The target was an integral membrane protein from the fungus Fusarium, possibly a single domain of it. The site comprised two stretches, each running from a helix into a loop, and the binder was a 113-residue nanobody.

Target sequence: MNENILHYGNQLIALVPGLIGLNLLVRPEATLQQMEYIIPSEPKARQLTRGLARVYGIRNVVIGSIGLNLSLTRDPKLINMIYLGGLAMCVTDGIVAKSVIGHGEWLHWVFAPICIAGVAANYYLS

Starting nanobody: QVQLQESGGGLVQAGGSLRLSCAASGNDSSSYGMGWYRQAPGKEREFVAAINSAGNSDYADSVKGRFTISRDNAKNTVYLQMNSLKPEDTAVYYCASYGKRYWGQGTQVTVSS

In silico complex, binder last:
């Protein structure tokens, strides 16, 4: 029971970046606007913004795919590497949100204790 | 939920100035990026200007150099200073959250020649 709940929880955590990544690939400007980034009107800056959003998107898809596959191994060392990487990502994303958007940092930073709890849970239950 | 209320519209002679205000209220309304859009009769709504909580802003080419967007985070209010107004600026001006999730009712700006 508890191992299956943790197993499905690890899979759900991996899906979040992957789904965000797919949205960035398919609807780069709409996804950035929902995050409250200002999309520049100047054509070269707008083109650059869309390009960077898609580069961001594919990296999230890859990270989500790797995370999902590693979660299926049920190997706590591999899964904890994903959570530690996720910790670095969510801290960085929050800093960027605060500096560029002016808010939203806590939408990212709430994942830091979740990543720490994930590391602890996977070690204690393994 | 955020509620947006525009004010400051009216009739002005070409070359004149107006200042529009958008007061935001509701849960966490101080954090939202805000934009101004306008719709002239028979035309589609168009982007005018936007500003986020960090003060980053952008403008449509047609208003750049004439309009200035600013915000007062303490009052949760965004302003659009419109200078050197032209008859083609005549429209209903809408305040919106930048994601276009929340919209105000609009305020009429009429620029006579």
């Amino acid at each position: 029971m508890n191992e299956n709940i943790l197993h499905y929880g690890n899979q759900l955590i991996a899906l979040v970046p992957g789904l965000i990544g797919l949205n960035l690939l398919v609807r780069p400007e709409a996804t950035l606007q929902q995050m409250e980034y200002i999309i520049p009107s100047e054509p070269k800056a707008r083109q650059l913004t869309r390009g960077l959003a898609r580069v961001y998107g594919i990296r999230n898809v890859v990270i989500g795919s790797i995370g999902l596959n590693l979660s299926l191994t049920r190997d706590p060392k591999l899964i904890n590497m994903i959570y530690l990487g996720g910790l670095a990502m969510c801290v960085t994303d929050g800093i960027v949100a605060k500096s560029v958007i002016g808010h939203g940092e806590w939408l990212h930073w709430v994942f830091a204790p979740i990543c720490i709890a994930g590391v602890a849970a996977n070690y204690y239950l393994s | 939920q955020v509620q947006l209320q525009e004010s400051g519209g009216g009739l002005v002679q070409a070359g004149g100035s107006l200042r529009l205000s958008c007061a935001a209220s509701g849960n966490d309304s101080s954090s939202y990026g805000m934009g101004w859009y306008r719709q002239a009769p028979g035309k589609e709504r168009e982007f005018v200007a936007a500003i986020n909580s960090a003060g980053n802003s952008d403008y449509a080419d047609s208003v750049k150099g004439r309009f200035t967007i600013s915000r007062d985070n303490a009052k949760n209010t965004v302003y659009l200073q419109m200078n050197s107004l032209k008859p083609e600026d005549t429209a209903v001006y809408y305040c919106a959250s930048y994601g276009k999730r929340y919209w105000g009712q609009g305020t009429q700006v009429t620029v006579s020649s």

Numbering runs sequentially along each chain and follows no antibody scheme. All structures and binding outcomes here were computed, and none has been measured.

The two target stretches were Gln33 to Ser41 and Lys98 to His103. In the starting model, the nanobody's CDR1 met target Glu36 and His103, CDR2 lay against Val100 to Gly102 and reached across to Ile38, Pro40 and Ser41, and CDR3 contributed Tyr98.

The first round changed binder Asp58 to Ala in CDR2, and the variant was predicted to bind more loosely than the starting design. Asp58 had packed against target Pro40 and Ser41 and hydrogen-bonded to both the backbone and side chain of Ser41. A methyl group cannot make those bonds, which probably explained the loss, though the variant could not be placed reliably enough to check.

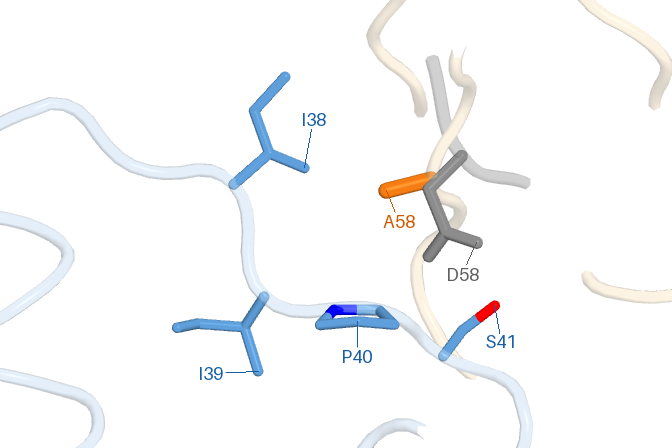
Asp58 to Ala beside target Ile38 to Ser41, with the old side chain gray, the new one orange and target residues blue. Here and below, any dashes link polar atoms that lie close in one sampled model; some don't hold up in repeat predictions, and the text doesn't count them.

With binder Ser29 changed to His in CDR1, the modelled grip on the target tightened. Neither residue made a lasting contact, so any benefit was presumably indirect. Nearby, binder Tyr32 began to pack on target His103, while Ser31 lost its backbone hydrogen bond to that residue. His29 was carried forward.

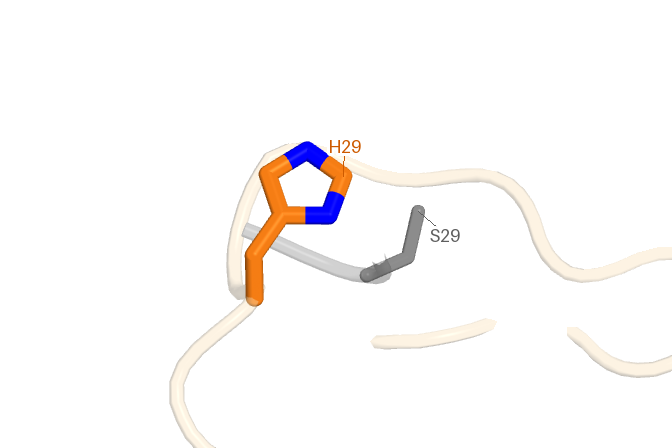
Ser29 to His, with the old binder laid onto the new pose and no target residue near enough to draw.

The next round combined binder Ser31 to Lys, Ser53 to Gly and Ala54 to Asn, and the computed effect on binding was detrimental. Ser31 had only grazed target Glu36, but CDR2 residues 53 and 54 had both hydrogen-bonded, main chain to main chain, with target Ile101. No reliable pose emerged, and no single swap could be blamed.

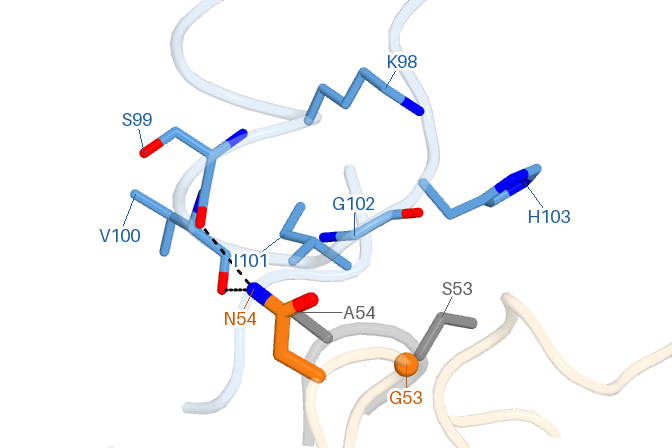
Ala54 to Asn and Ser53 to Gly beside target Lys98 to His103.

Binder Ser53 to Gly and Ala54 to Asn were then joined by Lys100 to Asn in CDR3, and this variant showed much poorer predicted binding. Lys100 had no steady hold on the target. The shared CDR2 pair may have unsettled the backbone pairing with target Ile101 in this setting, but again there was no trustworthy pose to inspect.

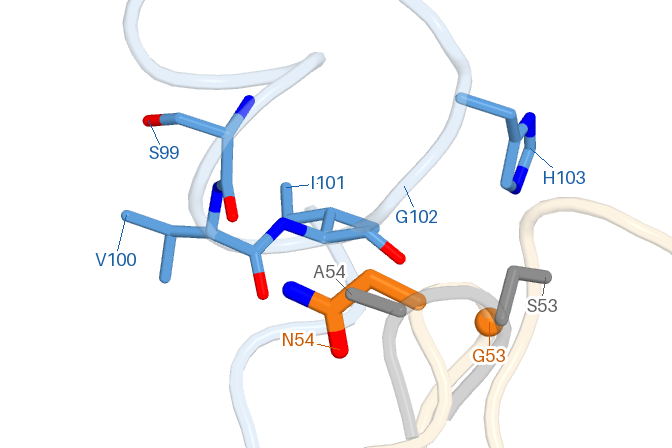
Ala54 to Asn and Ser53 to Gly, laid onto the earlier pose beside target Ser99 to His103.

Binder Tyr32 to Gly, Gly33 to Thr and Ala54 to Asn together gave a nanobody expected to bind far more tightly than the best design so far. Gly32 gave up most of the tyrosine's packing on target Glu36 and His103. However, where Gly33 had merely brushed Glu36, Thr33 made two hydrogen bonds with it and packed on Glu36 and Ile38, a natural use of a side chain bearing both a hydroxyl and a methyl. Asn54 kept the contacts with target Ile101 and added hydrogen bonds to the backbone of Ser99 and Val100, plausibly capping the end of that helix.

Elsewhere, binder Ala50 gained packing on target Ile38 and binder Tyr98 on target Tyr37, while binder Asn56 lost its bond to Val100. All three swaps were kept, and their shares of the credit could not be separated.

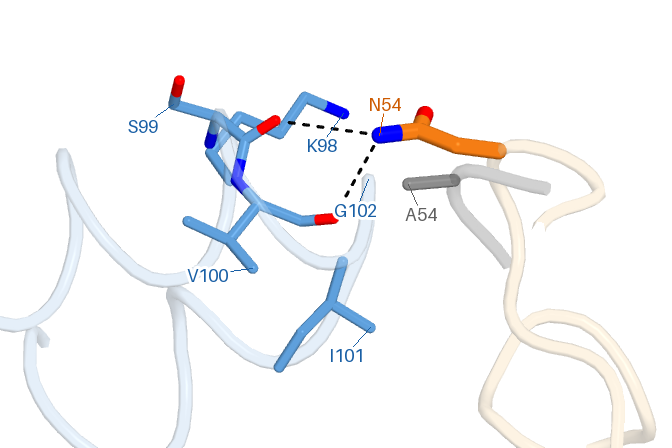
Ala54 to Asn beside target Lys98 to Gly102.

On that background, binder Ser53 to Gly with Arg101 to Gly in CDR3 tightened the predicted grip. Gly53 retained the backbone bond to target Ile101 but lost the packing on Gly102, and binder position 101 had no steady contact before or after. Binder Tyr98 also let go of target Tyr37, Ile38 and Ile39, so the contacts did not explain the gain. Both glycines were carried forward. The Gly53 and Asn54 pair, unhelpful earlier, evidently depended on its surroundings.

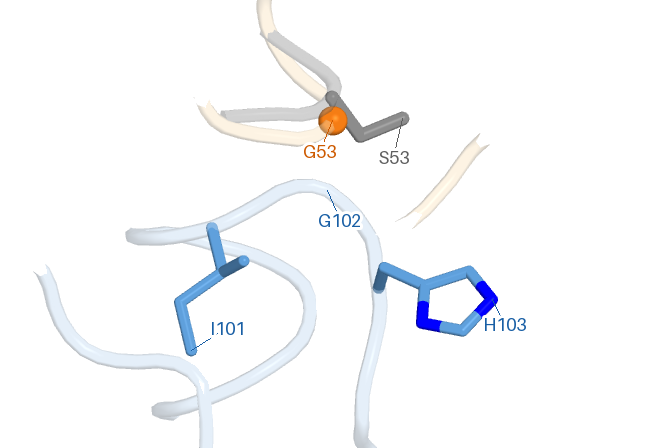
Ser53 to Gly beside target Ile101, Gly102 and His103.

The computed effect of binder Gly32 to Phe was strongly detrimental. The glycine had lightly touched target Glu36 and His103, whereas the phenylalanine only skimmed target Gln33, with the nanobody in a different pose. Tyrosine had occupied this position earlier, so perhaps a rigid ring no longer fitted once Thr33 and the other swaps were in place.

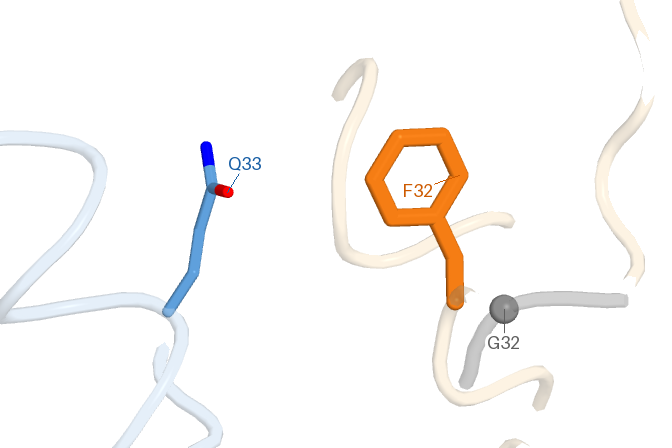
Gly32 to Phe near target Gln33, with the old binder laid onto the new pose.

A variant carrying binder Gly53 to Val, Asn54 to Tyr and Tyr98 to Leu showed far poorer predicted binding. It had no dependable pose. Valine restricts the backbone that paired with target Ile101, tyrosine was unlikely to reproduce the short amide's bonds to Ser99 and Val100, and leucine removed the ring that lay on target Gln33. Any of these could have contributed.

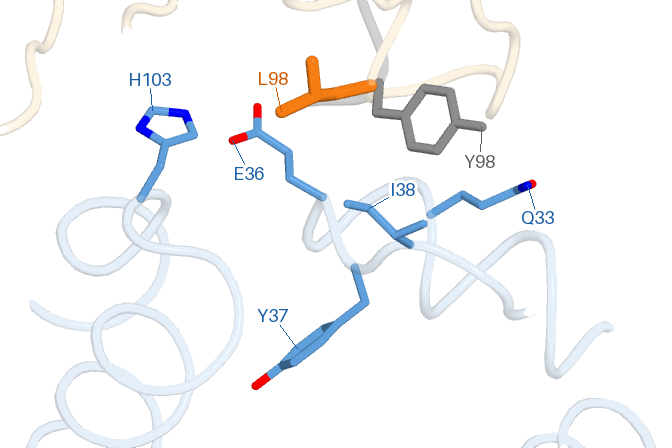
Tyr98 to Leu among target Gln33, Glu36, Tyr37, Ile38 and His103.

Pairing binder Thr33 to His with Tyr98 to Leu gave a binder likely to be much looser than the best design so far. Thr33 had fitted closely against target Glu36 and Ile38, where an imidazole may have been too large. Without a credible pose, that could not be distinguished from the cost of disturbing the Tyr98 contact with target Gln33.

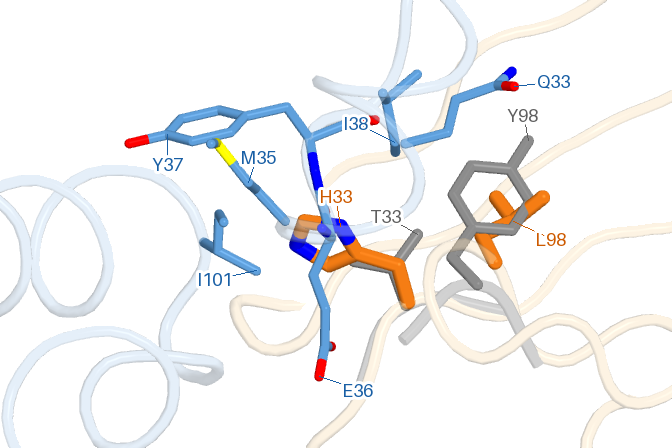
Thr33 to His and Tyr98 to Leu, laid onto the earlier pose near target Gln33, Glu36, Ile38 and Ile101.

With binder Gly32 to Arg, the modelled grip neither tightened nor loosened appreciably. Where glycine had hardly made contact, arginine formed a salt bridge with target Glu36 and packed on His103, and binder Tyr98 gained packing on target Glu36, Tyr37 and Ile38. The costs of desolvating charges and ordering a long side chain may have offset these gains. Gly32 stayed, but the position could evidently accommodate a large, flexible residue.

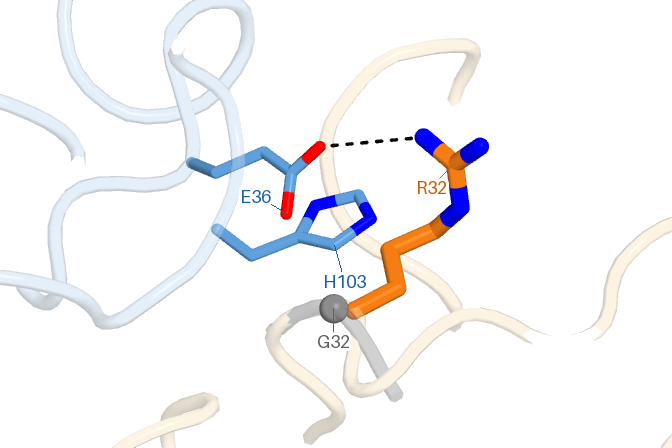
Gly32 to Arg beside target Glu36 and His103.

The predicted effect of binder Ser31 to Thr with Gly53 to Asn was severely detrimental. Ser31 had by then been hydrogen-bonding to target His103, and Gly53 to the Ile101 backbone. The nanobody adopted another pose in which neither replacement held a steady contact. Crowding at position 53 was a possible cause, although this pair did not isolate it.

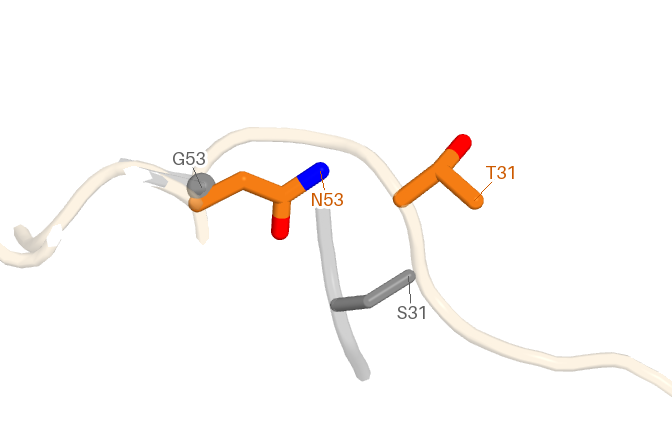
Gly53 to Asn and Ser31 to Thr, with the old binder laid onto the new pose and no target residue within drawing range.

The variant with binder Asn52 to Ile showed much poorer computed binding. This CDR2 asparagine had bridged the two target stretches, packing on Ile38 and Ile101 while hydrogen-bonding to the backbone of Val100. Isoleucine might seem suited to such hydrophobic neighbours, but no convincing pose was found. The position probably needed the amide's hydrogen bond, its shape, or both.

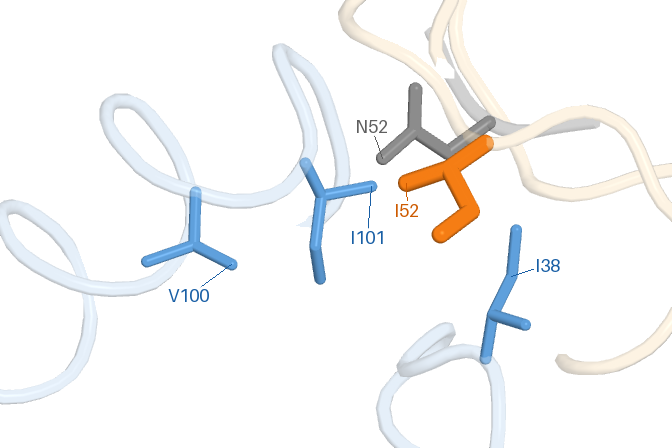
Asn52 to Ile, laid onto the earlier pose beside target Ile38, Val100 and Ile101.

Binder Ser31 to Asp, Thr33 to Ser and Gly99 to Leu were together expected to bind far more loosely than the best design so far. Asp31 put a negative charge near target Glu36, Ser33 lacked the methyl that probably helped threonine pack on Ile38, and Leu99 added bulk where CDR3 had just grazed target Gln33, Gln34 and Glu36. With the pose unresolved, these remained possibilities.

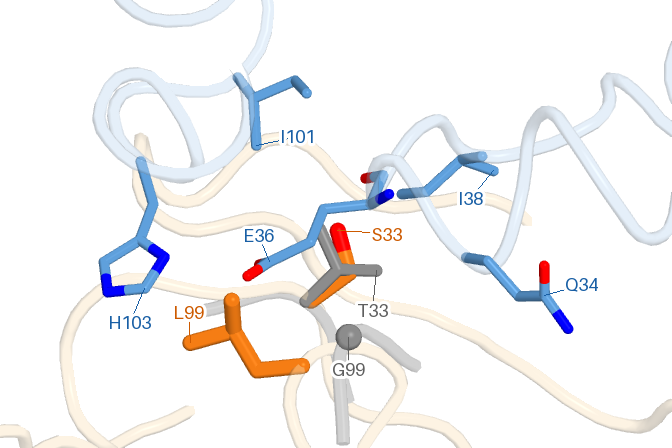
Thr33 to Ser and Gly99 to Leu, laid onto the earlier pose near target Gln34, Glu36, Ile38, Ile101 and His103.

With binder Asp28 to Ile, Ser31 to Lys and Ser57 to Thr, the predicted grip tightened. Lys31 packed on target His103 in place of the serine's hydrogen bond, and binder His29 now packed there too. Positions 28 and 57 had no steady contact before or after, and binder Tyr59 lost a backbone bond to target Ser41. Better enclosure of His103 may have helped, as may a more positive CDR1 near target Glu36. All three swaps were kept.

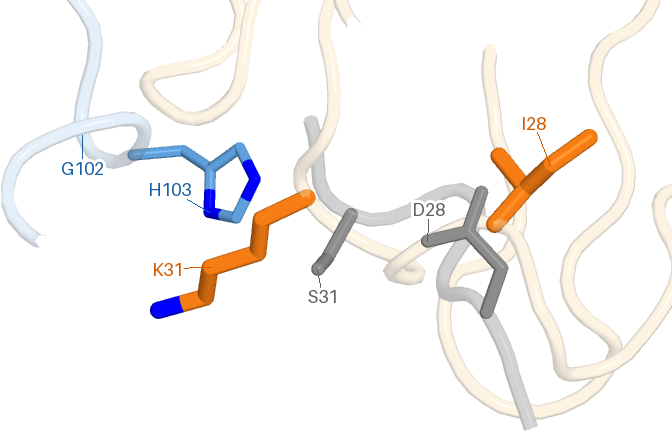
Ser31 to Lys and Asp28 to Ile near target Gly102 and His103.

The computed effect of binder Gly53 to Ser, Asn54 to Asp and Asn56 to Gly was heavily detrimental, and the pose was left uncertain. Serine had been tolerated at 53 earlier, and Asn56 only brushed target Ile38 and Val100. That made Asp54 a reasonable, though unproven, suspect, since a carboxylate cannot donate hydrogen bonds to the backbone carbonyls of target Ser99 and Val100.

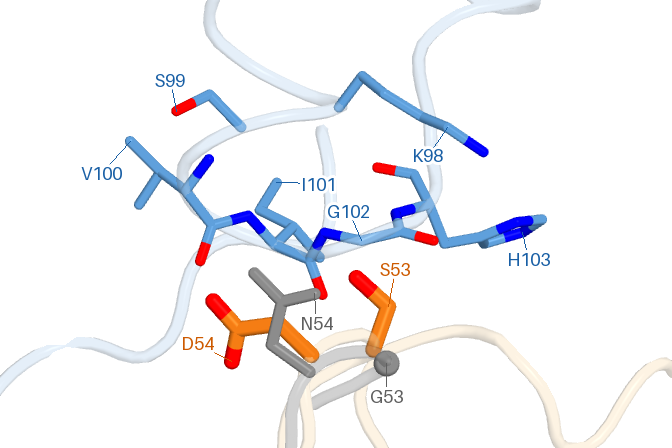
Asn54 to Asp and Gly53 to Ser, laid onto the earlier pose beside target Lys98 to His103.

Changing only binder Gly53 to Glu gave a variant with far poorer predicted binding and no reliable pose. Glycine had bonded directly to the target Ile101 backbone. So close an approach probably left little room for a long, charged side chain, and target Glu36 nearby may have added repulsion.

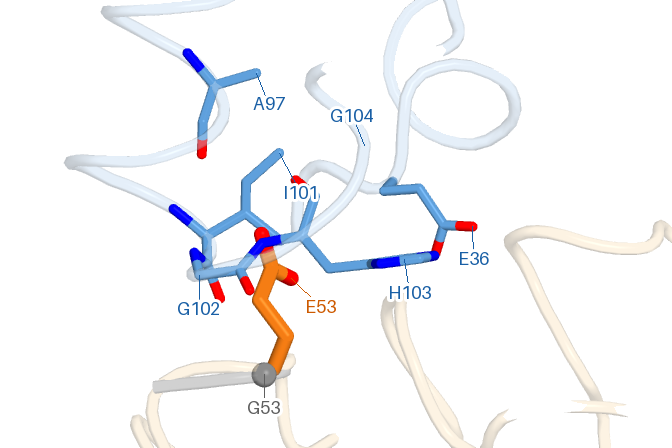
Gly53 to Glu, laid onto the earlier pose near target Glu36, Ala97 and Ile101 to Gly104.

The best design overall was the one that added Ile28, Lys31 and Thr57 to the earlier His29, Gly32, Thr33, Gly53, Asn54 and Gly101. It was predicted to bind far better than the starting nanobody, with a confidently modelled interface.

Final nanobody: QVQLQESGGGLVQAGGSLRLSCAASGNIHSKGTMGWYRQAPGKEREFVAAINGNGNTDYADSVKGRFTISRDNAKNTVYLQMNSLKPEDTAVYYCASYGKGYWGQGTQVTVSS

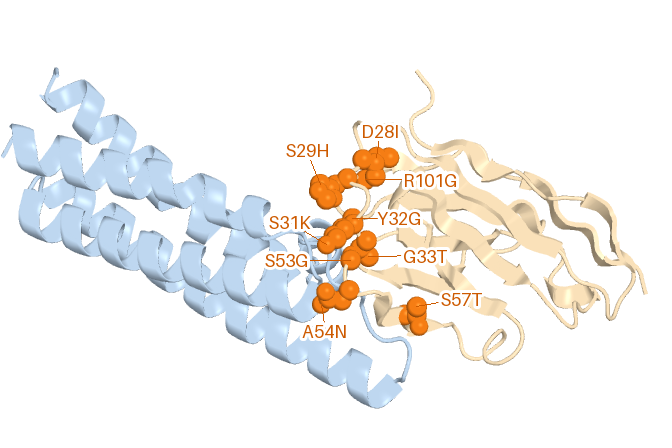
The final complex, with the target pale blue, the binder pale orange and side chains that differ from the start as orange spheres.

For this target, the predictions favored a binder that met exposed backbone with compact polar residues. In CDR2, that meant Asn52 and Asn54 bonding to the end of the helix around target Val100, a very small residue at 53, preferably glycine, against target Ile101, and Asp58 holding target Ser41. In CDR1, they favored Thr33 against target Glu36 and Ile38, with His29 and Lys31 around target His103, while position 32 accepted glycine or arginine. Binder Ala50 on target Ile38 and binder Tyr98 on target Gln33 completed the interface.

Single swaps argued against Phe32, Ile52, Glu53 and Ala58 in the binder. Replacing Thr33, Asn54 or Tyr98 also looked risky, though that evidence came only from combinations. Extra contacts did not always improve predicted binding, and the same swap could appear in both better and worse designs, so each needed judging alongside its neighbours.